A nanobody against a bacterial SH3 domain-containing protein

The target is a bacterial histone acetyltransferase Rv0428c-like SH3 domain-containing protein.

Target sequence: MPPRQNAVAPGDVGKRVSFQYELPNGYVGEAVGILEAWDEPANTYLVRNRDGELVRVPALGVRYGKVIGR

Starting nanobody, numbered sequentially along the chain: QVQLVESGGGSVQAGGSLRLSCAASGVTLSTYAMGWFRQAPGKQREFVAAIYWASGSTYYADSVKGRFTITRDNAKNTMYLQMDSLKPEDTAVYYCNAKDFGYGSGPKTYWGQGTQVTVSS

Modelled complex:
Amino acid sequence: MPPRQNAVAPGDVGKRVSFQYELPNGYVGEAVGILEAWDEPANTYLVRNRDGELVRVPALGVRYGKVIGR
Amino acid sequence: QVQLVESGGGSVQAGGSLRLSCAASGVTLSTYAMGWFRQAPGKQREFVAAIYWASGSTYYADSVKGRFTITRDNAKNTMYLQMDSLKPEDTAVYYCNAKDFGYGSGPKTYWGQGTQVTVSS
């Protein structure tokens, strides 16, 4: 398995991103959309997906992260 | 070696409270999430609550939101689960869980031996 690869940073707010991530309950998921915010106290990315939902992606859970557009 | 020692289980009447503890040894928890899972007789193990150690961010199963609170004491390397407004359906063996999210080739997961919680009506 390749190492975790996260090319997304908090400064990328406003850009389109793609995450594959894992939560402590064992869920593994994807979040694709606009990086709307960075929740610094929670160390968490907030991604607005195509359905309009705000998906919380904990930075420590990111398996793969990529900026896919401005 | 990572060792997880659970305590605080027992019997209580419905509406009562219990506090579970899980002390972790042999580990620096900065890249870990710690949490609780439970298993009732004849049922699959289910997620209850978790906390990312460094940030303190918490996650709860819908069935326990508003009744259970997970916390940590960094100085003691210990996680707690405060269980209030207990119901008979909360009866289960509760397992402490530690998962290392910092390791790049898939997370290592550690389990405690479990502690029984029994809630009688």

All structures here are computed models, and the binding outcomes drawn from them are predictions, not measurements.

The first candidate makes two mutations in the binder's CDR3, Y to H at position 103 and P to T at position 107. The starting design cannot be placed reliably on the target, so the old residues have no known partners. Versus the running best, which is the starting design, this variant is probably an equally good binder. In its model, H103 grazes target R4, and T107 hydrogen bonds to target R4 and E22. Exposed polar contacts like these may gain little over contact with water. Neither mutation is kept.

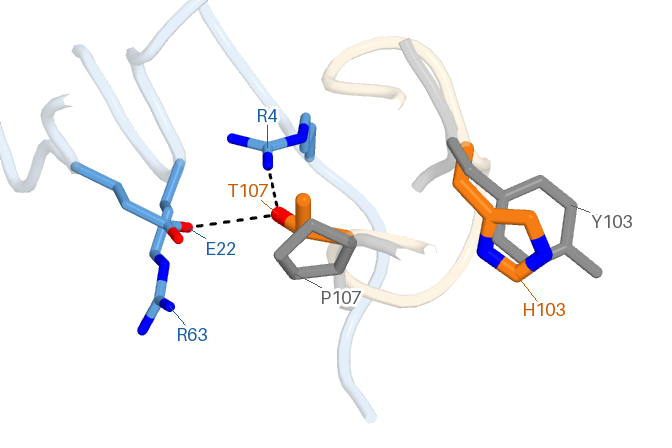
Y to H at position 103 and P to T at position 107, with old side chains in gray, new ones in orange, and target R4, E22 and R63 in blue. In every panel, a dashed line is a polar contact in that particular model; a bond that most other predictions lack is treated as absent in the text.

Next is Y to V at position 59, in CDR2, where the tyrosine's contacts are likewise unknown. With this mutation, predicted binding suffers. The variant has no dependable placement either, so contacts cannot explain the loss, though a short valine may fail to reach a surface that the ring can cover. Y59 stays.

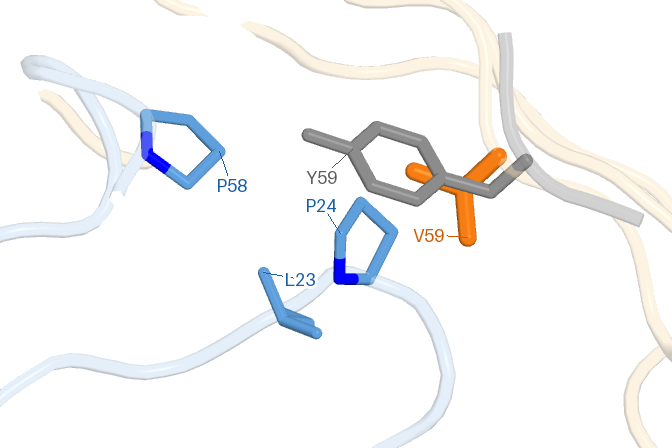
Y to V at position 59, with target L23, P24 and P58.

In CDR1, T to N at position 31 replaces a small branched residue, with no established contacts, by an amide. As far as binding the target goes, the mutation is predicted to be neutral. The binder's position remains uncertain, offering no sign of a partner for the amide, and T31 is retained.

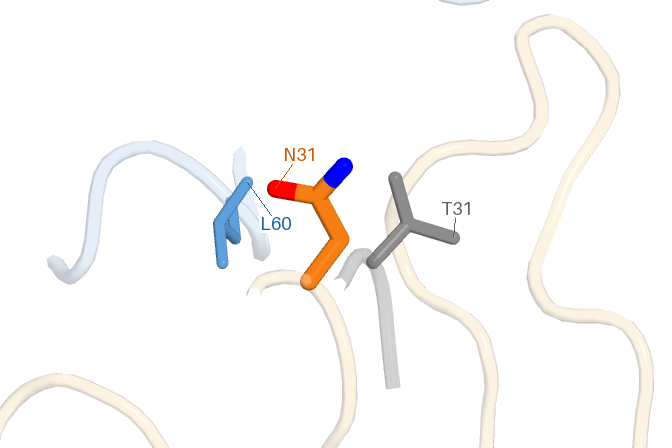
T to N at position 31, with target L60.

Next door, S to L at position 30 puts a larger, hydrophobic side chain in place of a serine with no known partner. Carrying it, the binder is expected to attach to the target about as firmly as before. Added hydrophobic surface here does not settle the model into a clear binding mode, and the mutation is dropped.

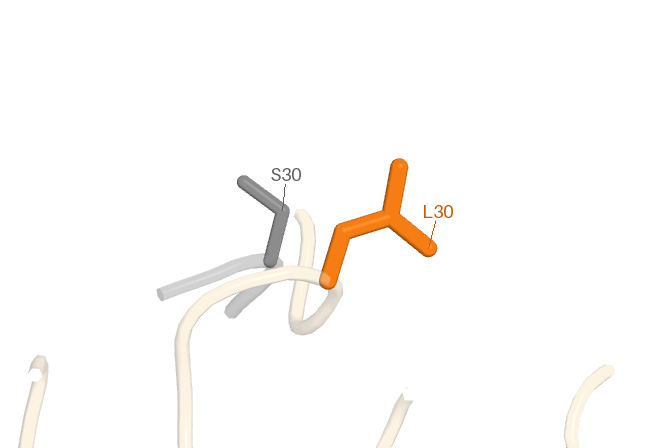
S to L at position 30, with no target residue near enough to draw.

The following candidate pairs S to T at position 55, in CDR2, with Y to D at position 103, in CDR3. Neither old residue has contacts that can be trusted. Versus the running best, the double variant probably binds about as well. Its placement is also unresolved, and the effects of the added methyl group and the new negative charge cannot be separated. The starting design remains the running best.

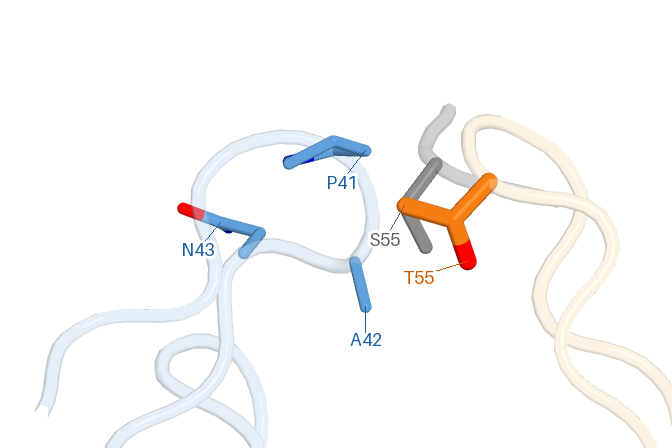
S to T at position 55, with target P41, A42 and N43.

Two adjacent CDR3 residues, both without assigned contacts, now change together: G to P at position 104 and S to F at position 105. With this pair, computed binding improves. The binder now takes a defined position, in which P104 forms a backbone-to-backbone hydrogen bond with target R4 and F105 rests against target P3. Proline in place of flexible glycine may hold the loop ready for backbone pairing, while aromatic rings generally sit well on prolines. Neither mutation can be credited alone, and both go into the new running best.

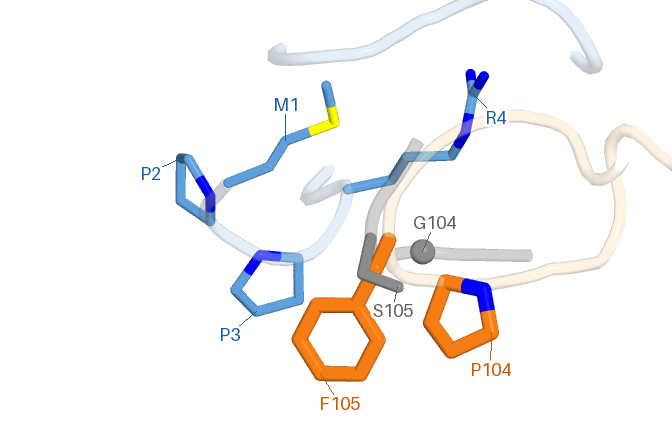
G to P at position 104 and S to F at position 105, with target M1, P2, P3 and R4.

On this background, K to Q at position 99 replaces a CDR3 lysine that lies against target P24. For binding the target, the mutation is predicted to be strongly detrimental. The model no longer places the binder reliably. The lysine's long hydrocarbon stem may give support at target P24 that this interface cannot spare, so K99 stays.

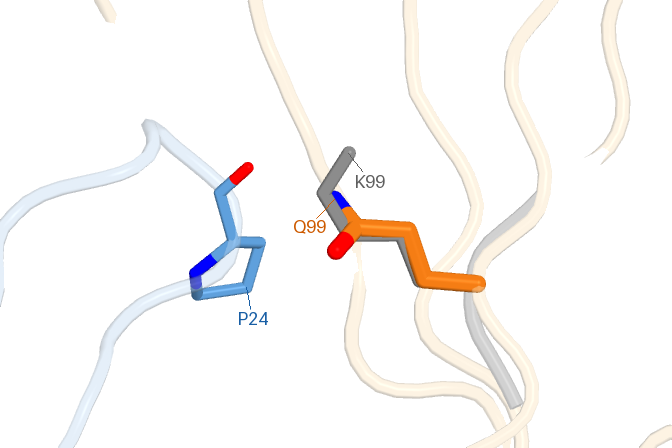
K to Q at position 99, laid onto the earlier design's pose, with target P24.

The next candidate returns to T to N at position 31, where the threonine now just brushes target L60. Carrying the asparagine, the binder is predicted to hold on with much the same firmness. N31 touches that leucine just as lightly, which suggests that the contact is too marginal to distinguish the two side chains. The running best is unchanged.

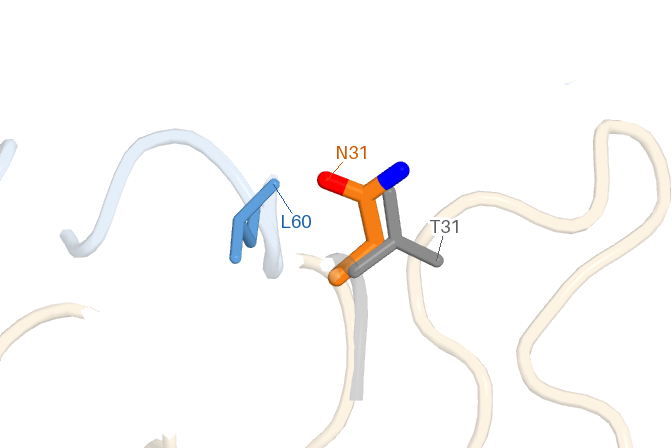
T to N at position 31, beside target L60.

In CDR2, Y to L at position 52 replaces a ring that sits against target P24, P58 and L60. Versus the running best, the leucine variant is probably a comparable binder. L52 keeps both target prolines but loses target L60. A smaller nonpolar side chain apparently covers enough of this hydrophobic patch to match tyrosine. Y52 is retained.

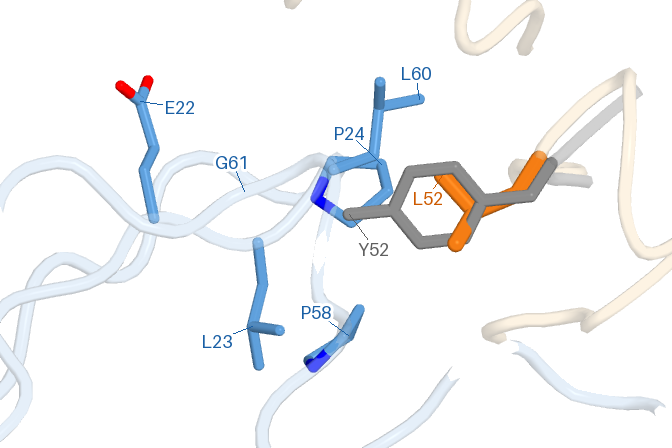
Y to L at position 52, with target residues including P24, P58 and L60.

S to D at position 55 introduces a negative charge where the binder's serine nestles against target A42. With this mutation, modelled binding suffers. The complex becomes uncertain, leaving no new contacts to read. A carboxylate is costly to strip of water and may fit poorly so close to an alanine. The mutation is discarded.

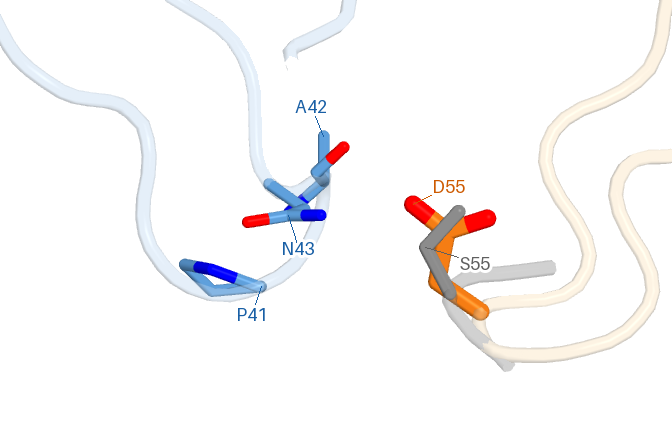
S to D at position 55, with target P41, A42 and N43.

S to K at position 55 puts the opposite charge in place of the same serine beside target A42. As far as predicted binding goes, this mutation is detrimental. Again the binder loses its defined placement. Since both charges do harm, the likelier problem is extra bulk or charge of either sign at a close contact. S55 stays.

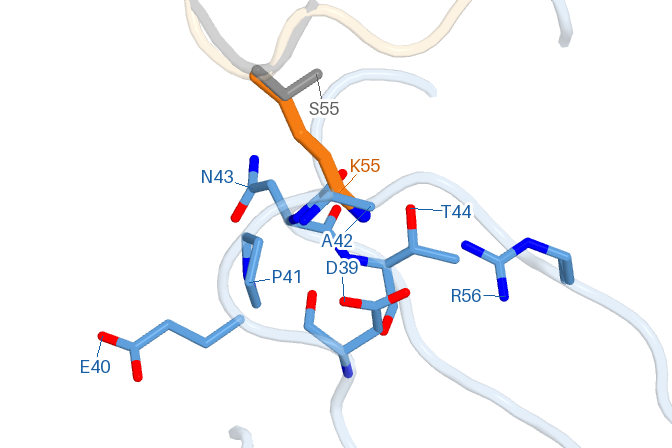
S to K at position 55, laid onto the earlier design's pose, with target D39 through T44 and R56.

Back in CDR3, F to Y at position 105 adds a hydroxyl to the ring that leans on target P3. Carrying tyrosine, the binder is expected to attach about equally firmly. Y105 contacts both P2 and P3 of the target, but the wider contact brings no clear gain. The ring common to both residues probably does the useful work, and F105 is kept.

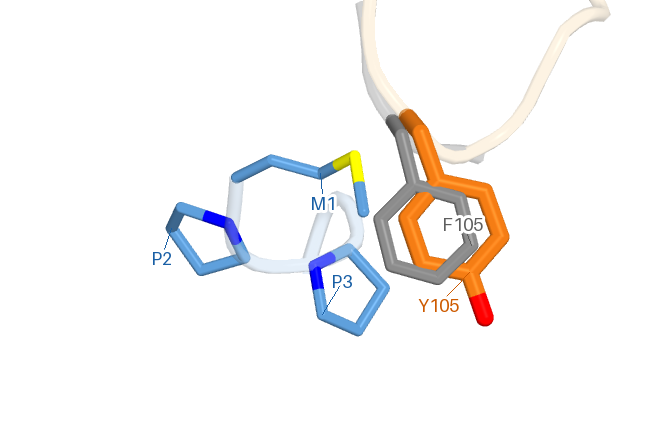
F to Y at position 105, with target M1, P2 and P3.

Further along the loop, P to A at position 107 removes a ring that rests on target E22. Versus the running best, the alanine variant is probably just as good a binder. A107 only skims target R4 and E22, while the backbone of binder F101 gains a hydrogen bond to target R4. The lost packing and the new bond may offset each other, or both may matter little. P107 remains.

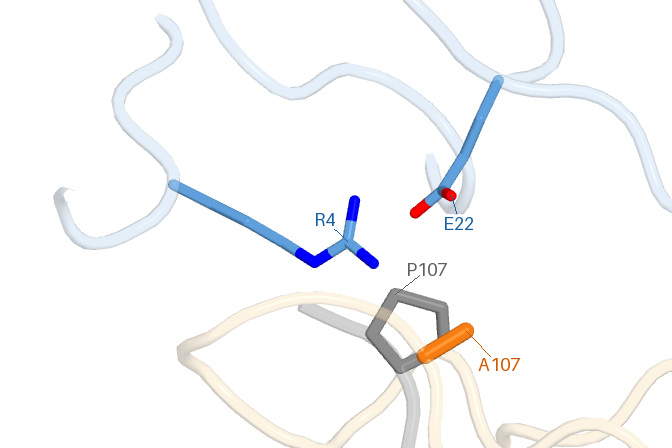
P to A at position 107, with target R4 and E22.

Y to Q at position 52 puts a flexible polar side chain where tyrosine covers target P24, P58 and L60. With this substitution, predicted binding is essentially unaffected. Q52 makes only glancing contact with those residues, and the hydrogen bond from the binder's F101 backbone to target R4 appears again. That bond might compensate, but the contacts do not fully explain why thinner packing costs so little. The mutation is not carried forward.

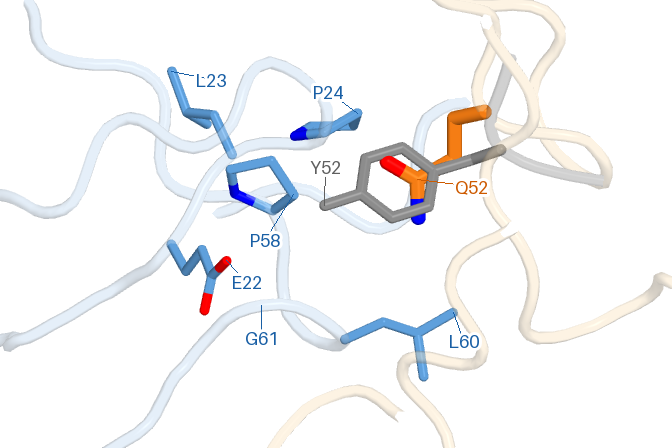
Y to Q at position 52, with target residues including P24, P58 and L60.

Y to W at position 52 exchanges the same tyrosine, on target P24, P58 and L60, for a double ring. For binding the target, the mutation is predicted to be highly beneficial. W52 lies against the same residues. Elsewhere, binder T31 settles onto target L60, the backbone of binder F101 bonds to target R4, and binder A50 loses contact with target P24. The broad indole probably covers the hydrophobic patch more fully than tyrosine, leucine or glutamine can. The F101 bond is unlikely to explain the gain alone, since it also appears in neutral candidates. W52 joins the running best.

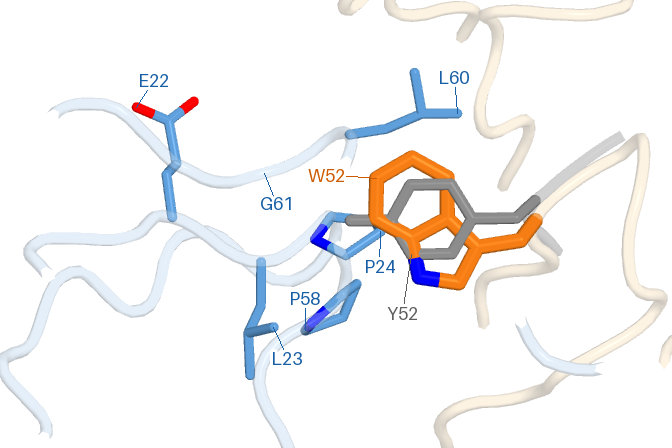
Y to W at position 52, with target residues including P24, P58 and L60.

With W52 in place, K to Q at position 99 is tried again, this time on a lysine that only grazes target P24. Carrying glutamine, the binder is predicted to attach more firmly. Q99 hydrogen bonds to the backbone of target P24. The same mutation is strongly harmful alongside Y52, so a plausible reading is that tryptophan now secures the patch, making the lysine's packing dispensable and letting an amide reach the target backbone. Q99 is kept.

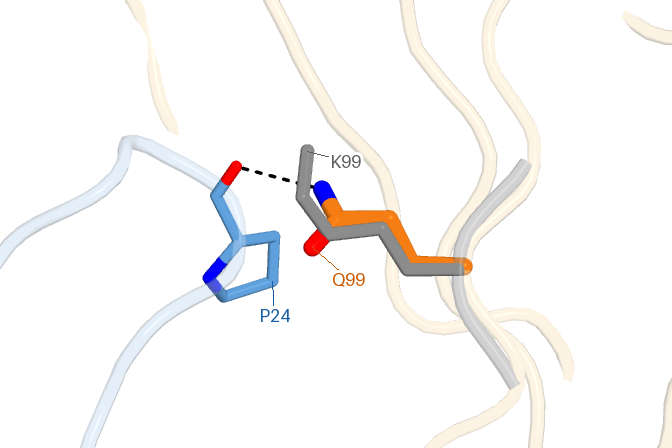
K to Q at position 99, with target P24.

This candidate is the best design overall, differing from the start by W52, Q99, P104 and F105. It is predicted to bind far better than the starting nanobody, and its interface is modelled with confidence.

Final sequence: QVQLVESGGGSVQAGGSLRLSCAASGVTLSTYAMGWFRQAPGKQREFVAAIWWASGSTYYADSVKGRFTITRDNAKNTMYLQMDSLKPEDTAVYYCNAQDFGYPFGPKTYWGQGTQVTVSS

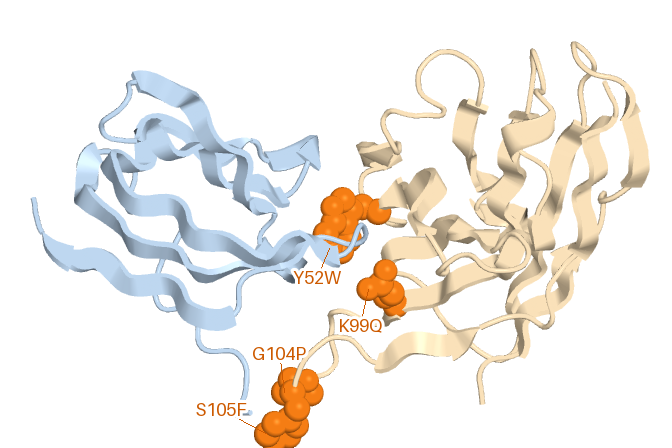
The whole final complex, with the target in pale blue, the binder in pale orange, and side chains that differ from the start as orange spheres.

The predictions favor a binder that covers the target's nonpolar patch at P24, P58 and L60 with a large aromatic side chain, and tryptophan is the best tried at binder position 52. Other binder residues surround it: F101 lies on target E22, P24, L60 and G61, Y59 on target L23 and P24, A33 on target P24, and T31 on target L60, while framework F47 meets target N25. Of these, F101, A33 and F47 are never varied, so their importance rests on the model alone. Glutamine at binder position 99 adds a hydrogen bond to the target backbone, but is favored only once W52 is present.

The predictions also favor a CDR3 that runs along the target's N-terminal segment. The backbones of binder Y103 and P104 bond to target R4, and a ring at position 105, either phenylalanine or tyrosine, covers target P2 and P3. Binder P107 rests on target E22 but tolerates alanine. At binder position 55, a small uncharged residue suits target A42. The changes to avoid, by these predictions, are a charge of either sign at position 55, valine in place of Y59, and glutamine at position 99 while position 52 is still tyrosine.